# Helices on a kinase: reading the designs against NreB

The target is the histidine kinase domain of NreB, an oxygen sensor from Staphylococcus aureus. The binder covers a surface built mostly from helices, with a greasy strip along the middle and charged residues on both sides. A short loop adds to one edge. The binder is a minibinder of 63 residues: two helices joined by a loop.

The structures are all modelled, and each effect on binding is a computer's estimate of the interface, not a laboratory measurement.

Target sequence: RISRELHDSVIQEMLNVDVQLRLLKYQEDTTKLLEDAENIEYIVAKLIDDIRNMSVELRPASLDDLGLEAAFKSYFKQFEENYGIKIIYTSNIKNTRFDSDIETVVYRVVQEAILNALKYADVNEINVGIRQTGRHLVAEVIDAGNGFDPSSKPKGSGLGLYGMNERAELVSGSVNIETKIGEGTNVTLNIPI

Starting binder: MTKLEKLFKVRDKQLAEIEVLINEYDKRVKEGKDEEEETIKLAMKILEKTQALVIYIKNVLNQ

The two are predicted to dock like this:
Amino acid sequence: RISRELHDSVIQEMLNVDVQLRLLKYQEDTTKLLEDAENIEYIVAKLIDDIRNMSVELRPASLDDLGLEAAFKSYFKQFEENYGIKIIYTSNIKNTRFDSDIETVVYRVVQEAILNALKYADVNEINVGIRQTGRHLVAEVIDAGNGFDPSSKPKGSGLGLYGMNERAELVSGSVNIETKIGEGTNVTLNIPI
Amino acid sequence: MTKLEKLFKVRDKQLAEIEVLINEYDKRVKEGKDEEEETIKLAMKILEKTQALVIYIKNVLNQ
């Protein structure tokens, strides 16, 4: 059970997020809008981590009910509708269910990779591939956008490379990131199953 | 539509959706349901939608 102090902290921080979003809603100065967005990104990323550390069983409802394939299709459709970026999804896993920890890690790493592509890509599409090959489950997120220098990753700008690797290691998996300025990004998650 | 006009339209639409979720969260907290798994999942949904929105805003403004 989560301590009362942690629950009270989450309630307080959610109120802070609400206040910050109200300021964002009415901001028309683009310099201030960017500053507000940067501040909110930092606050939200930390709070997401705090909540995830409170419970390892927190999973999206779609992942619990429908499995990885259906959860991704739902997430990708909403993302395309919200932000106008096409996600080309290919998969050979169909309705296969994997260990719940594996499903959670795959979902979170792919989600984080898509958010990174949104941040760095100046492209209209992202390719996502999920495949089971032998005793491995492989997920790839590929964009032909601007890429980035992995050694100069900005502070406080969302989920980092270390976060993806840490999650992958929970299921004995690994994340490889191939990226270079001007050449796009390829994030590959490989999990033994 | 201009890039900035599209940005504000996306912002306003996403914030309206997020506001609905925040109202549901606040109601559940006022009802003493703040420790329920469903309330925490709702908080996560709010935060993840907010994260995607502010990343989008930053990307558009840094172009």
């Amino acid at each position: 059970r989560i301590s009362r102090e942690l629950h009270d902290s989450v309630i307080q921080e959610m109120l802070n997020v609400d206040v910050q979003l109200r300021l964002l809603k009415y901001q028309e100065d683009t310099t201030k809008l960017l500053e507000d967005a940067e501040n909110i990104e930092y606050i939200v990323a930390k709070l997401i981590d705090d909540i995830r550390n409170m419970s390892v069983e927190l999973r999206p409802a779609s992942l619990d009910d429908l499995g990885l394939e259906a959860a991704f299709k739902s997430y990708f459709k909403q993302f395309e509708e919200n932000y106008g970026i096409k996600i080309i999804y290919t998969s050979n896993i169909k309705n296969t269910r994997f260990d719940s920890d594996i499903e959670t890690v795959v979902y979170r790493v792919v989600q984080e990779a898509i958010l990174n592509a949104l941040k760095y890509a100046d492209v209209n599409e992202i390719n996502v591939g999920i495949r089971q090959t032998g005793r491995h489950l492989v997920a790839e997120v590929i964009d032909a956008g601007n890429g980035f220098d992995p050694s100069s990753k900005p502070k406080g700008s969302g989920l980092g490379l270390y976060g993806m690797n840490e999650r992958a290691e929970l299921v004995s998996g690994s994340v490889n990131i191939e990226t270079k300025i001007g050449e796009g990004t390829n994030v590959t998650l490989n999990i033994p199953i | 539509m201009t890039k900035l006009e599209k940005l504000f339209k996306v912002r306003d639409k996403q914030l309206a959706e997020i506001e609905v979720l925040i109202n549901e969260y606040d109601k559940r907290v006022k009802e003493g349901k703040d420790e329920e798994e469903e309330t925490i999942k709702l908080a996560m949904k709010i935060l993840e939608k907010t994260q995607a929105l502010v990343i989008y805003i930053k990307n558009v403004l840094n172009q």

In the starting model, the target's greasy strip includes Met14, Val17, Leu21, Val44, Leu47, Ile48 and Ile51. Binder residues Leu47 and Met44, on helix 2, cover much of it. Around the rim, the binder's Asp34 and Glu35 pair with the target's Arg4, and its Glu19 pairs with Lys25. Each round changes the template, the best design so far, and a mutation is kept only if predicted binding improves.

## Round 1: Asparagine at 22, leucine at 48, tyrosine at 63

What happens with asparagine in place of Ile22 on helix 1, leucine in place of Glu48 on helix 2, and tyrosine in place of Gln63 at the tail?

Prediction: binding is essentially unchanged, and the template stays as it was. Glu48 makes salt bridges with the target's Arg52 and Arg108 and a hydrogen bond to Gln111; Leu48 only grazes that area. Asn22 still rests against the target's Asp18, and Tyr63 finds no lasting partner. Perhaps the lost salt bridges were worth little overall, since charged groups must shed water to pair.

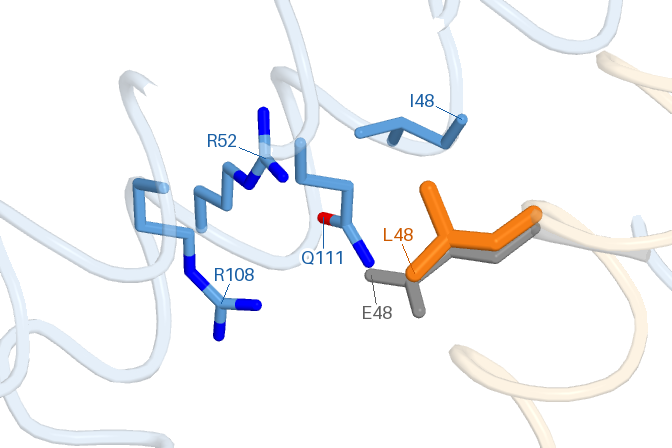
Leucine in place of Glu48, near the target's Ile48, Arg52, Arg108 and Gln111 (old side chain gray, new one orange, target residues blue). In every panel, a dashed line is a polar contact in that particular model; the text goes by what most predictions agree on, which may be fewer bonds.

## Round 2: Phenylalanine at 46, lysine at 47, valine at 57

Can helix 2 take phenylalanine in place of Ile46, lysine in place of Leu47 and valine in place of Ile57?

Prediction: binding is sharply reduced, so none of the three is kept. Leu47 sits among the target's Met14, Val17, Val44, Leu47 and Ile48, while Lys47 keeps only Ile48 and adds Ile51. Phe46 gains Val17 and Leu21 beside Met14; Val57 gives up Leu24. The likeliest culprit is the lysine, whose positive charge finds no partner in a greasy pocket, though the round does not isolate it.

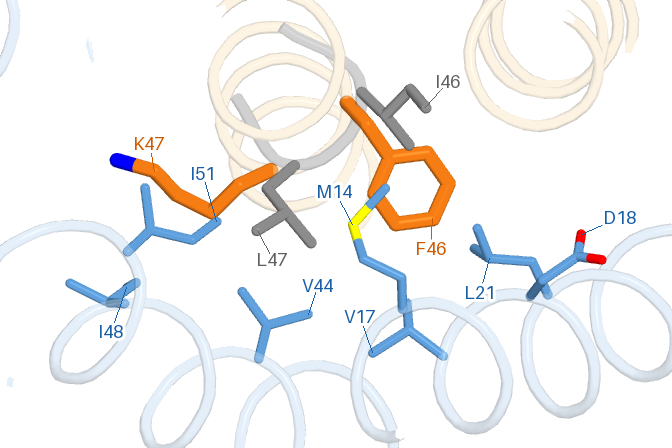
Lysine in place of Leu47 and phenylalanine in place of Ile46, with the target's Met14, Val17, Leu21, Val44 and Ile48 among the residues drawn.

## Round 3: Arginine at 41 and 49

Does it matter which positive residue helix 2 carries, with arginine in place of both Lys41 and Lys49?

Prediction: binding is unchanged, and both lysines remain. Each side chain at 41 forms a salt bridge with the target's Asp64. Lysine also lies against Leu58, whereas arginine hydrogen-bonds to the backbone of Arg59. At 49, either residue makes only light contact near Asn82 and Tyr83. The swaps preserve charge, which probably explains the small effect.

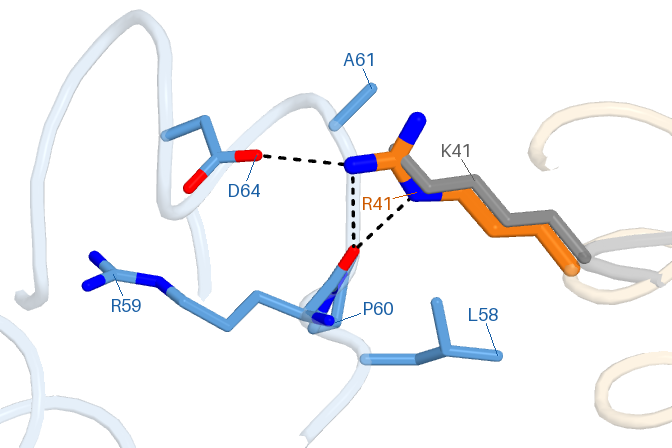
Arginine in place of Lys41, with the target's Leu58, Arg59, Pro60, Ala61 and Asp64.

## Round 4: Leucine at 37, phenylalanine at 54, leucine at 55

Is more bulk useful on helix 2, with leucine in place of Glu37, phenylalanine in place of Val54 and leucine in place of Ile55?

Prediction: there is no real change in binding, and the template stands. Phe54 keeps Val54's contacts with the target's Ala37, Ile40 and Glu41 and adds Leu21 and Leu24. Leu37 settles against Glu57, and Leu55 trades Leu118 for Glu41. Elsewhere, the binder's Glu48 loses its hydrogen bond to Gln111 and its Thr50 loses Val44. These losses may offset the new greasy contact.

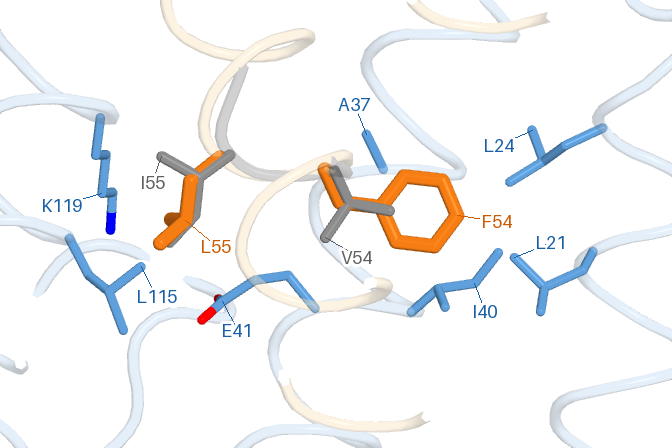
Phenylalanine in place of Val54 and leucine in place of Ile55, with the target's Leu21, Leu24, Ala37, Ile40, Glu41, Leu115 and Lys119.

## Round 5: Leucine at 18, arginine at 41, valine at 55

What do leucine in place of Ile18 on helix 1, and arginine in place of Lys41 and valine in place of Ile55 on helix 2, do together?

Prediction: binding is again unchanged, and nothing carries forward. Leu18 meets the target's Leu21 more firmly than Ile18 did. Val55 keeps Leu118 and Lys119 but drops Leu115, and Arg41 behaves as in round 3. All three mutations preserve the character of the side chain, so a small effect is plausible.

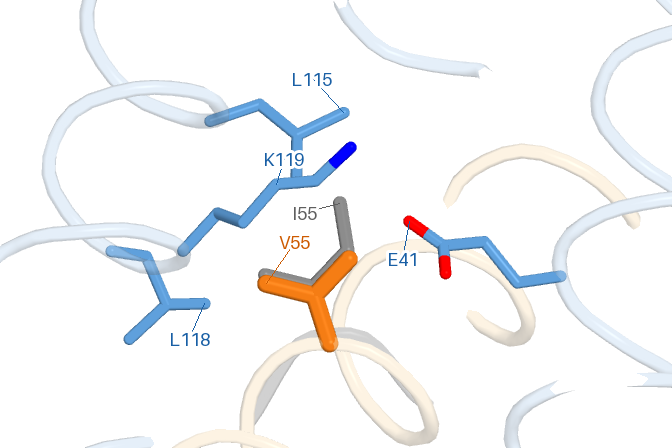
Valine in place of Ile55, beside the target's Glu41, Leu115, Leu118 and Lys119.

## Round 6: Aspartate at 36, serine at 59, arginine at 62

Do aspartate in place of Glu36 in the loop, and serine in place of Asn59 and arginine in place of Asn62 near the end of helix 2, help?

Prediction: binding holds level, and the template keeps its original residues. Position 36 touches nothing on the target in either form. Ser59 retains a hydrogen bond to the backbone of Leu118 but loses the one to Lys119. Arg62 lies along Leu34 and forms a salt bridge with the target's Glu38. The new charge pair may simply balance the lost hydrogen bond.

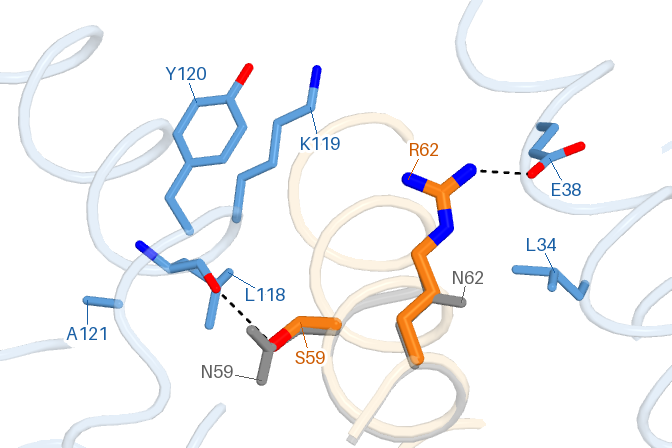
Serine in place of Asn59 and arginine in place of Asn62, near the target's Leu34, Glu38, Leu118, Lys119, Tyr120 and Ala121.

## Round 7: Glutamate at 34, leucine at 40, arginine at 41

What comes of glutamate in place of Asp34 in the loop, with leucine in place of Ile40 and arginine in place of Lys41 on helix 2?

Prediction: binding is improved, and all three mutations enter the template. The contacts hardly show why. Glu34 keeps the salt bridge with the target's Arg4 and the contact with Ile11, and Leu40 still covers His7 and Leu58. Arg41 makes the same exchange as before, in company that twice left binding flat. The gain belongs to the set, not to any one member.

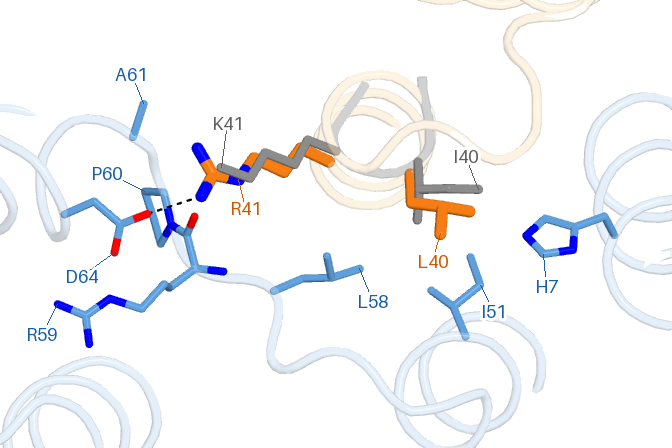
Arginine in place of Lys41 and leucine in place of Ile40, with the target's His7, Ile51, Leu58, Arg59, Pro60, Ala61 and Asp64.

## Round 8: Asparagine at 37, valine at 43

Can helix 2 gain from asparagine in place of Glu37 and valine in place of Ala43?

Prediction: binding is unchanged, and neither mutation is kept. Val43 adds the target's Val10 to the existing contact with Met14, and Asn37 rests on Leu58. Meanwhile the binder's Val29 lets go of Ile11 and its Leu47 lets go of Val17. Gains and losses on greasy surface probably cancel.

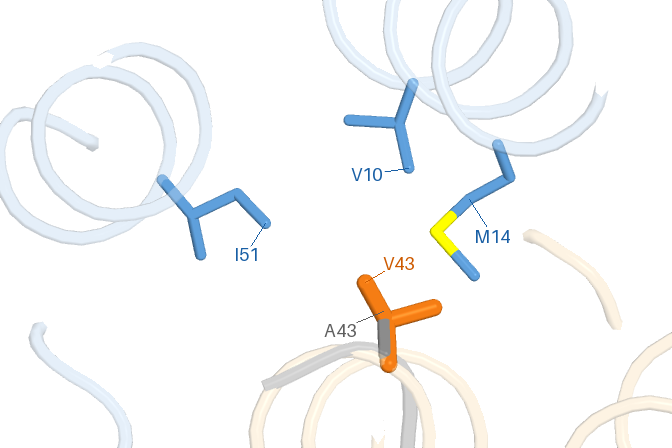
Valine in place of Ala43, facing the target's Val10, Met14 and Ile51.

## Round 9: Tyrosine at 8, arginine at 49

Does a hydroxyl group help early in helix 1, with tyrosine in place of Phe8, alongside arginine in place of Lys49 on helix 2?

Prediction: binding stays where it was, and so does the template. Phe8 lies against the target's Glu28 and Leu33; Tyr8 instead hydrogen-bonds to the backbone of Glu28. Arg49 now rests on Gln78. One polar contact for some greasy contact looks like an even trade.

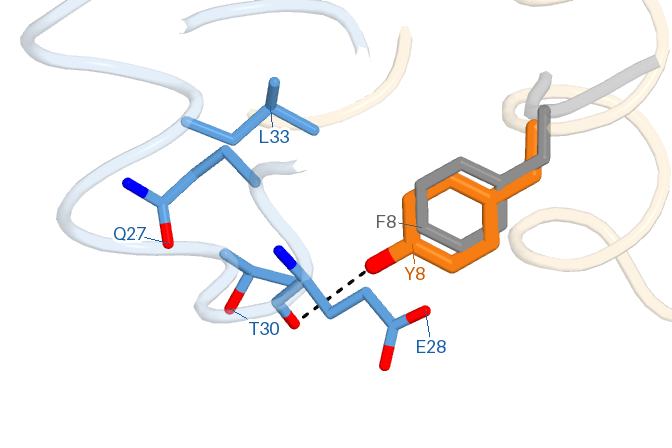
Tyrosine in place of Phe8, near the target's Gln27, Glu28, Thr30 and Leu33.

## Round 10: Methionine at 8, valine at 11, proline at 19

How does helix 1 fare with methionine in place of Phe8, valine in place of Arg11 and proline in place of Glu19?

Prediction: binding is unchanged, and all three are set aside. Arg11 loses its hydrogen bonds to the backbone of the target's Leu24, Lys25 and Gln27, and Glu19 its salt bridge with Lys25. Met8 and Val11 both lie on Lys25. The binder's Asp12 now pairs with that lysine, which may compensate for the missing glutamate. Proline is usually a poor guest inside a helix, so a level result is no recommendation.

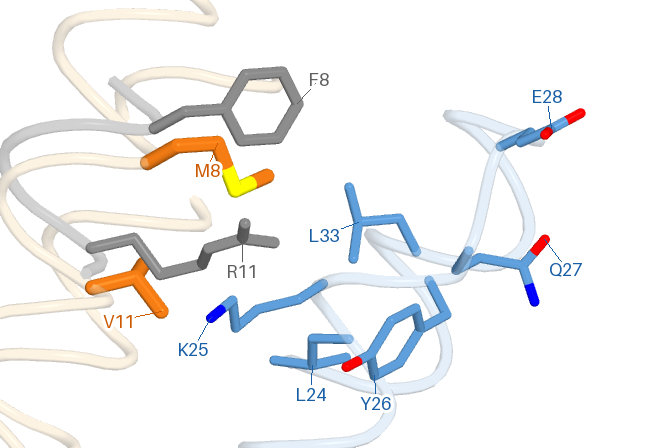
Valine in place of Arg11 and methionine in place of Phe8, with the target's Leu24, Lys25, Tyr26, Gln27, Glu28 and Leu33.

## Round 11: Threonine at 52, isoleucine at 58

What if helix 2 carries threonine in place of Ala52 and isoleucine in place of Lys58?

Prediction: binding is improved, and both mutations join the template. Lys58 has a salt bridge with the target's Glu41 but also sits close to the like-charged Lys119. Ile58 gives up both and keeps its packing against Leu34, Ala37 and Glu38. Thr52 reaches Phe79 and Leu115 as well as Tyr83. Removing the clash of charges may help, but the two mutations are not separated.

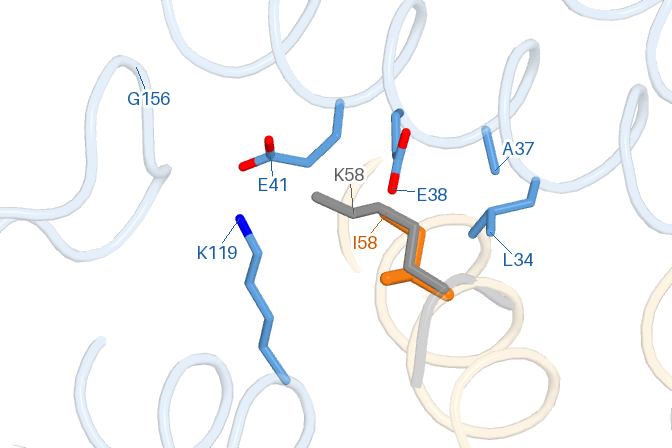
Isoleucine in place of Lys58, with the target's Leu34, Ala37, Glu38, Glu41, Lys119 and Gly156.

## Round 12: Glycine at 47, arginine at 62

Can helix 2 do without a side chain at its center, with glycine in place of Leu47 and arginine in place of Asn62?

Prediction: binding is unchanged, and Leu47 and Asn62 stay. Gly47 merely brushes the target's Val44 and Ile48, where leucine covered five residues. Arg62 forms a salt bridge with Glu38 and hydrogen-bonds to the backbone of Lys119. Those polar contacts may offset the lost greasy ones.

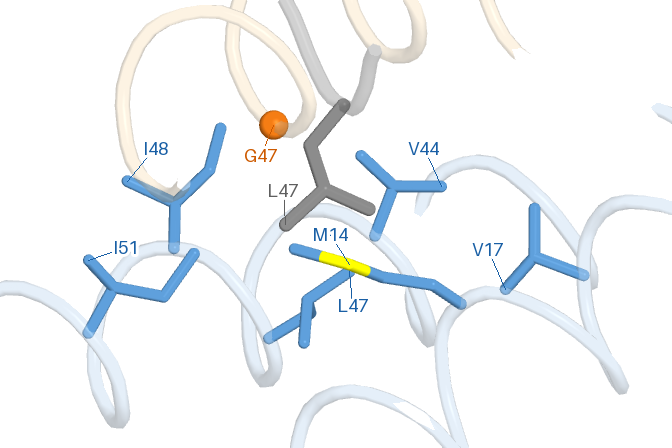
Glycine in place of Leu47, among the target's Met14, Val17, Val44, Leu47, Ile48 and Ile51.

## Round 13: Phenylalanine at 10, aspartate at 34

Is there room on helix 1 for phenylalanine in place of Val10, with aspartate in place of Glu34 in the loop?

Prediction: binding is reduced, and the template is unaltered. Val10 packs against the target's Tyr83, but Phe10 finds no lasting contact, and the binder's Gln14 loses both Asn82 and Tyr83. Asp34 keeps its salt bridge with Arg4, and its backbone gains a hydrogen bond to His7. The bulky ring at 10 is the likelier problem, though the pair was tested together.

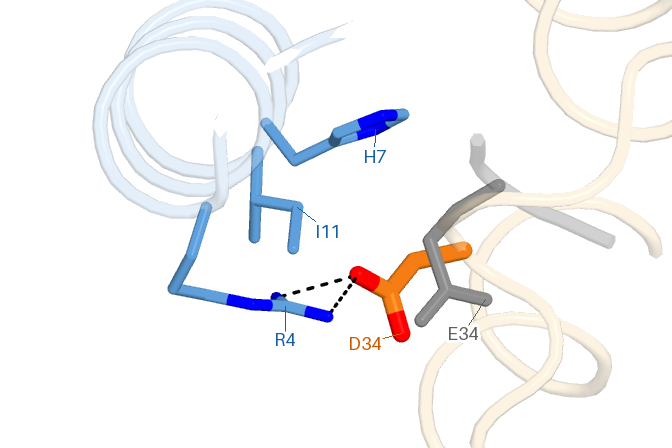
Aspartate in place of Glu34, with the target's Arg4, His7 and Ile11.

## Round 14: Methionine at 18, histidine at 37, phenylalanine at 44

What follows from methionine in place of Ile18 on helix 1, with histidine in place of Glu37 and phenylalanine in place of Met44 on helix 2?

Prediction: binding is reduced, and none of the three is adopted. Met44 lies on the target's Ile48, Ile51 and Arg52; Phe44 loses Ile48 and picks up Leu58. Met18 and His37 lose even the light contacts of their predecessors. A stiff ring may suit this spot less well than flexible methionine, but blame cannot be assigned to one mutation.

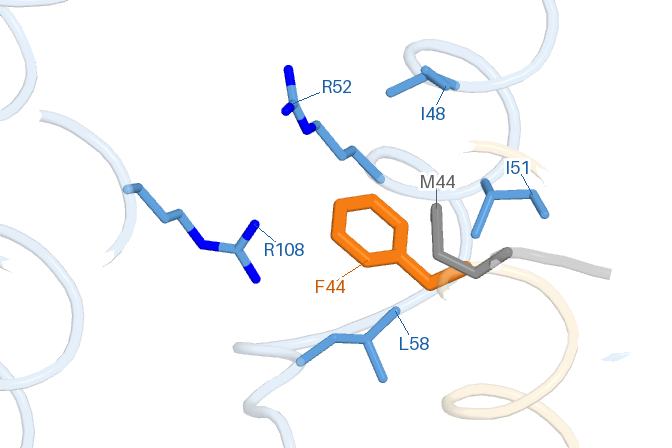
Phenylalanine in place of Met44, near the target's Ile48, Ile51, Arg52, Leu58 and Arg108.

## Round 15: Glycine at 47, phenylalanine at 50, lysine at 51

Does glycine in place of Leu47 fare differently beside phenylalanine in place of Thr50 and lysine in place of Gln51, all on helix 2?

Prediction: binding is improved, and the three mutations become part of the template. Thr50 touches the target's Leu21 and Val44. Phe50 covers both, along with Met14, Val17, Asp18 and Leu47, while Lys51 stays on Ile48. The whole binder shifts, and its Arg11 now hydrogen-bonds to the backbone of Leu21. The small glycine may leave room for the large greasy ring, though only the trio was tested.

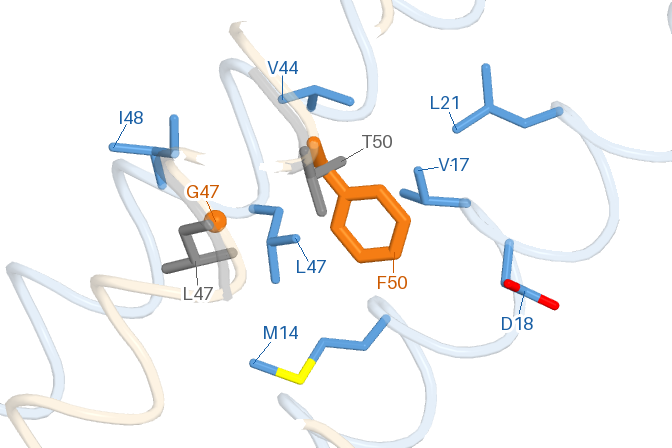
Phenylalanine in place of Thr50 and glycine in place of Leu47, the old binder laid onto the new pose, with the target's Met14, Val17, Asp18, Leu21, Val44, Leu47 and Ile48.

## Round 16: Serine at 59, arginine at 62

How do serine in place of Asn59 and arginine in place of Asn62, the helix 2 pair from round 6, behave on the newer template?

Prediction: binding is reduced, so both asparagines stay. Ser59 gains a hydrogen bond to the backbone of the target's Leu118, and Arg62 a salt bridge with Glu38. But Arg62 also comes close to Lys119, and the binder's Glu34 loses its salt bridge with Arg4. Repulsion between like charges may contribute. The same pair was neutral before, so the setting matters.

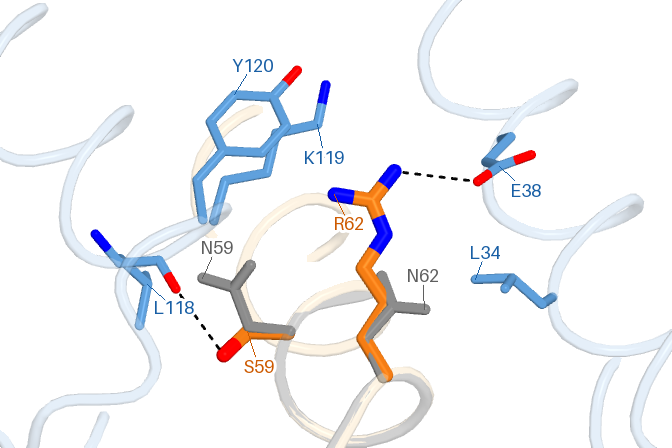
Arginine in place of Asn62 and serine in place of Asn59, the old binder laid onto the new pose, with the target's Leu34, Glu38, Leu118, Lys119 and Tyr120.

## Round 17: Aspartate at 34, isoleucine at 40, valine at 46

Are aspartate in place of Glu34 in the loop, and isoleucine in place of Leu40 and valine in place of Ile46 on helix 2, tolerated?

Prediction: binding is unchanged, and the template stands. Asp34 swaps the salt bridge with the target's Arg4 for a hydrogen bond to Ser3, while its backbone keeps the one to His7. Ile40 adds Leu58 to Ser55, and Val46 still meets Met14. Each replacement resembles the original in charge or greasiness, which probably explains the result.

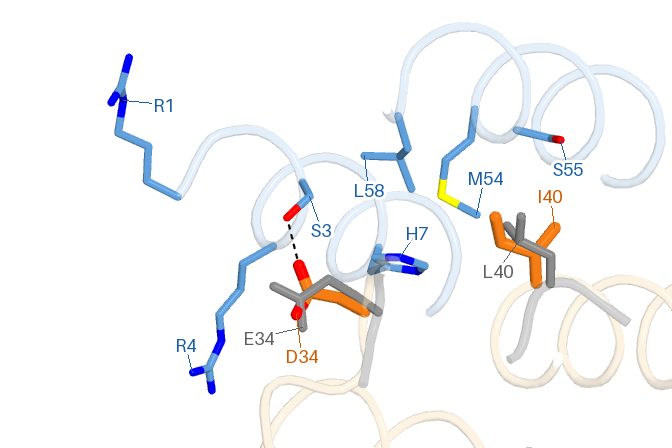
Aspartate in place of Glu34 and isoleucine in place of Leu40, with the target's Arg1, Ser3, Arg4, His7, Met54, Ser55 and Leu58.

## The final design

The best design is the template from round 15. It differs from the start by Glu34, Leu40, Arg41, Gly47, Phe50, Lys51, Thr52 and Ile58, and its predicted binding is greatly improved over the start.

Final binder: MTKLEKLFKVRDKQLAEIEVLINEYDKRVKEGKEEEEETLRLAMKIGEKFKTLVIYIINVLNQ

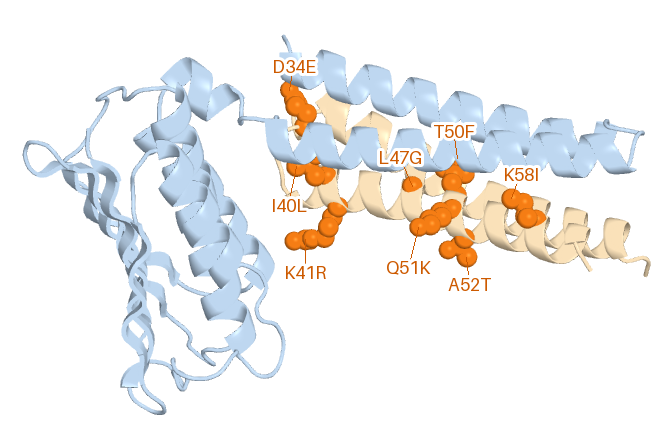
The whole final complex, target pale blue and binder pale orange, with the side chains that differ from the start as orange spheres.

## What this target wants from a binder

The predictions favor a greasy core on helix 2. Position 50 carries the center, where phenylalanine covers the target's Met14, Val17, Leu21, Val44 and Leu47. Glycine at 47 goes well with it; lysine at 47 appeared in the worst round and is best avoided. Methionine at 44 looks safer than phenylalanine. Further along, nonpolar residues at 54, 57, 58 and 61 suit the surface around Leu24, Leu33, Leu34 and Ala37.

Helix 1 supports this core with Leu15, Ile22 and Tyr25, the last reaching His7, Val10, Ile11 and Met14. Phenylalanine at 10 is a doubtful choice.

At the rim, charge matters more. An acidic residue at 34 suits the target's Arg4 and His7, and glutamate and aspartate both seem workable. Near Lys119, extra positive charge is a risk: isoleucine at 58 came with a gain, and arginine at 62 went from neutral to part of a losing pair once the binder had shifted.

Some kept mutations remain unexplained. Arg41 and Thr52 have no listed contact in the final model, so their value is uncertain. The broader lesson is to fill the greasy strip first, match charges at its edges, and test a mutation again when the pose changes.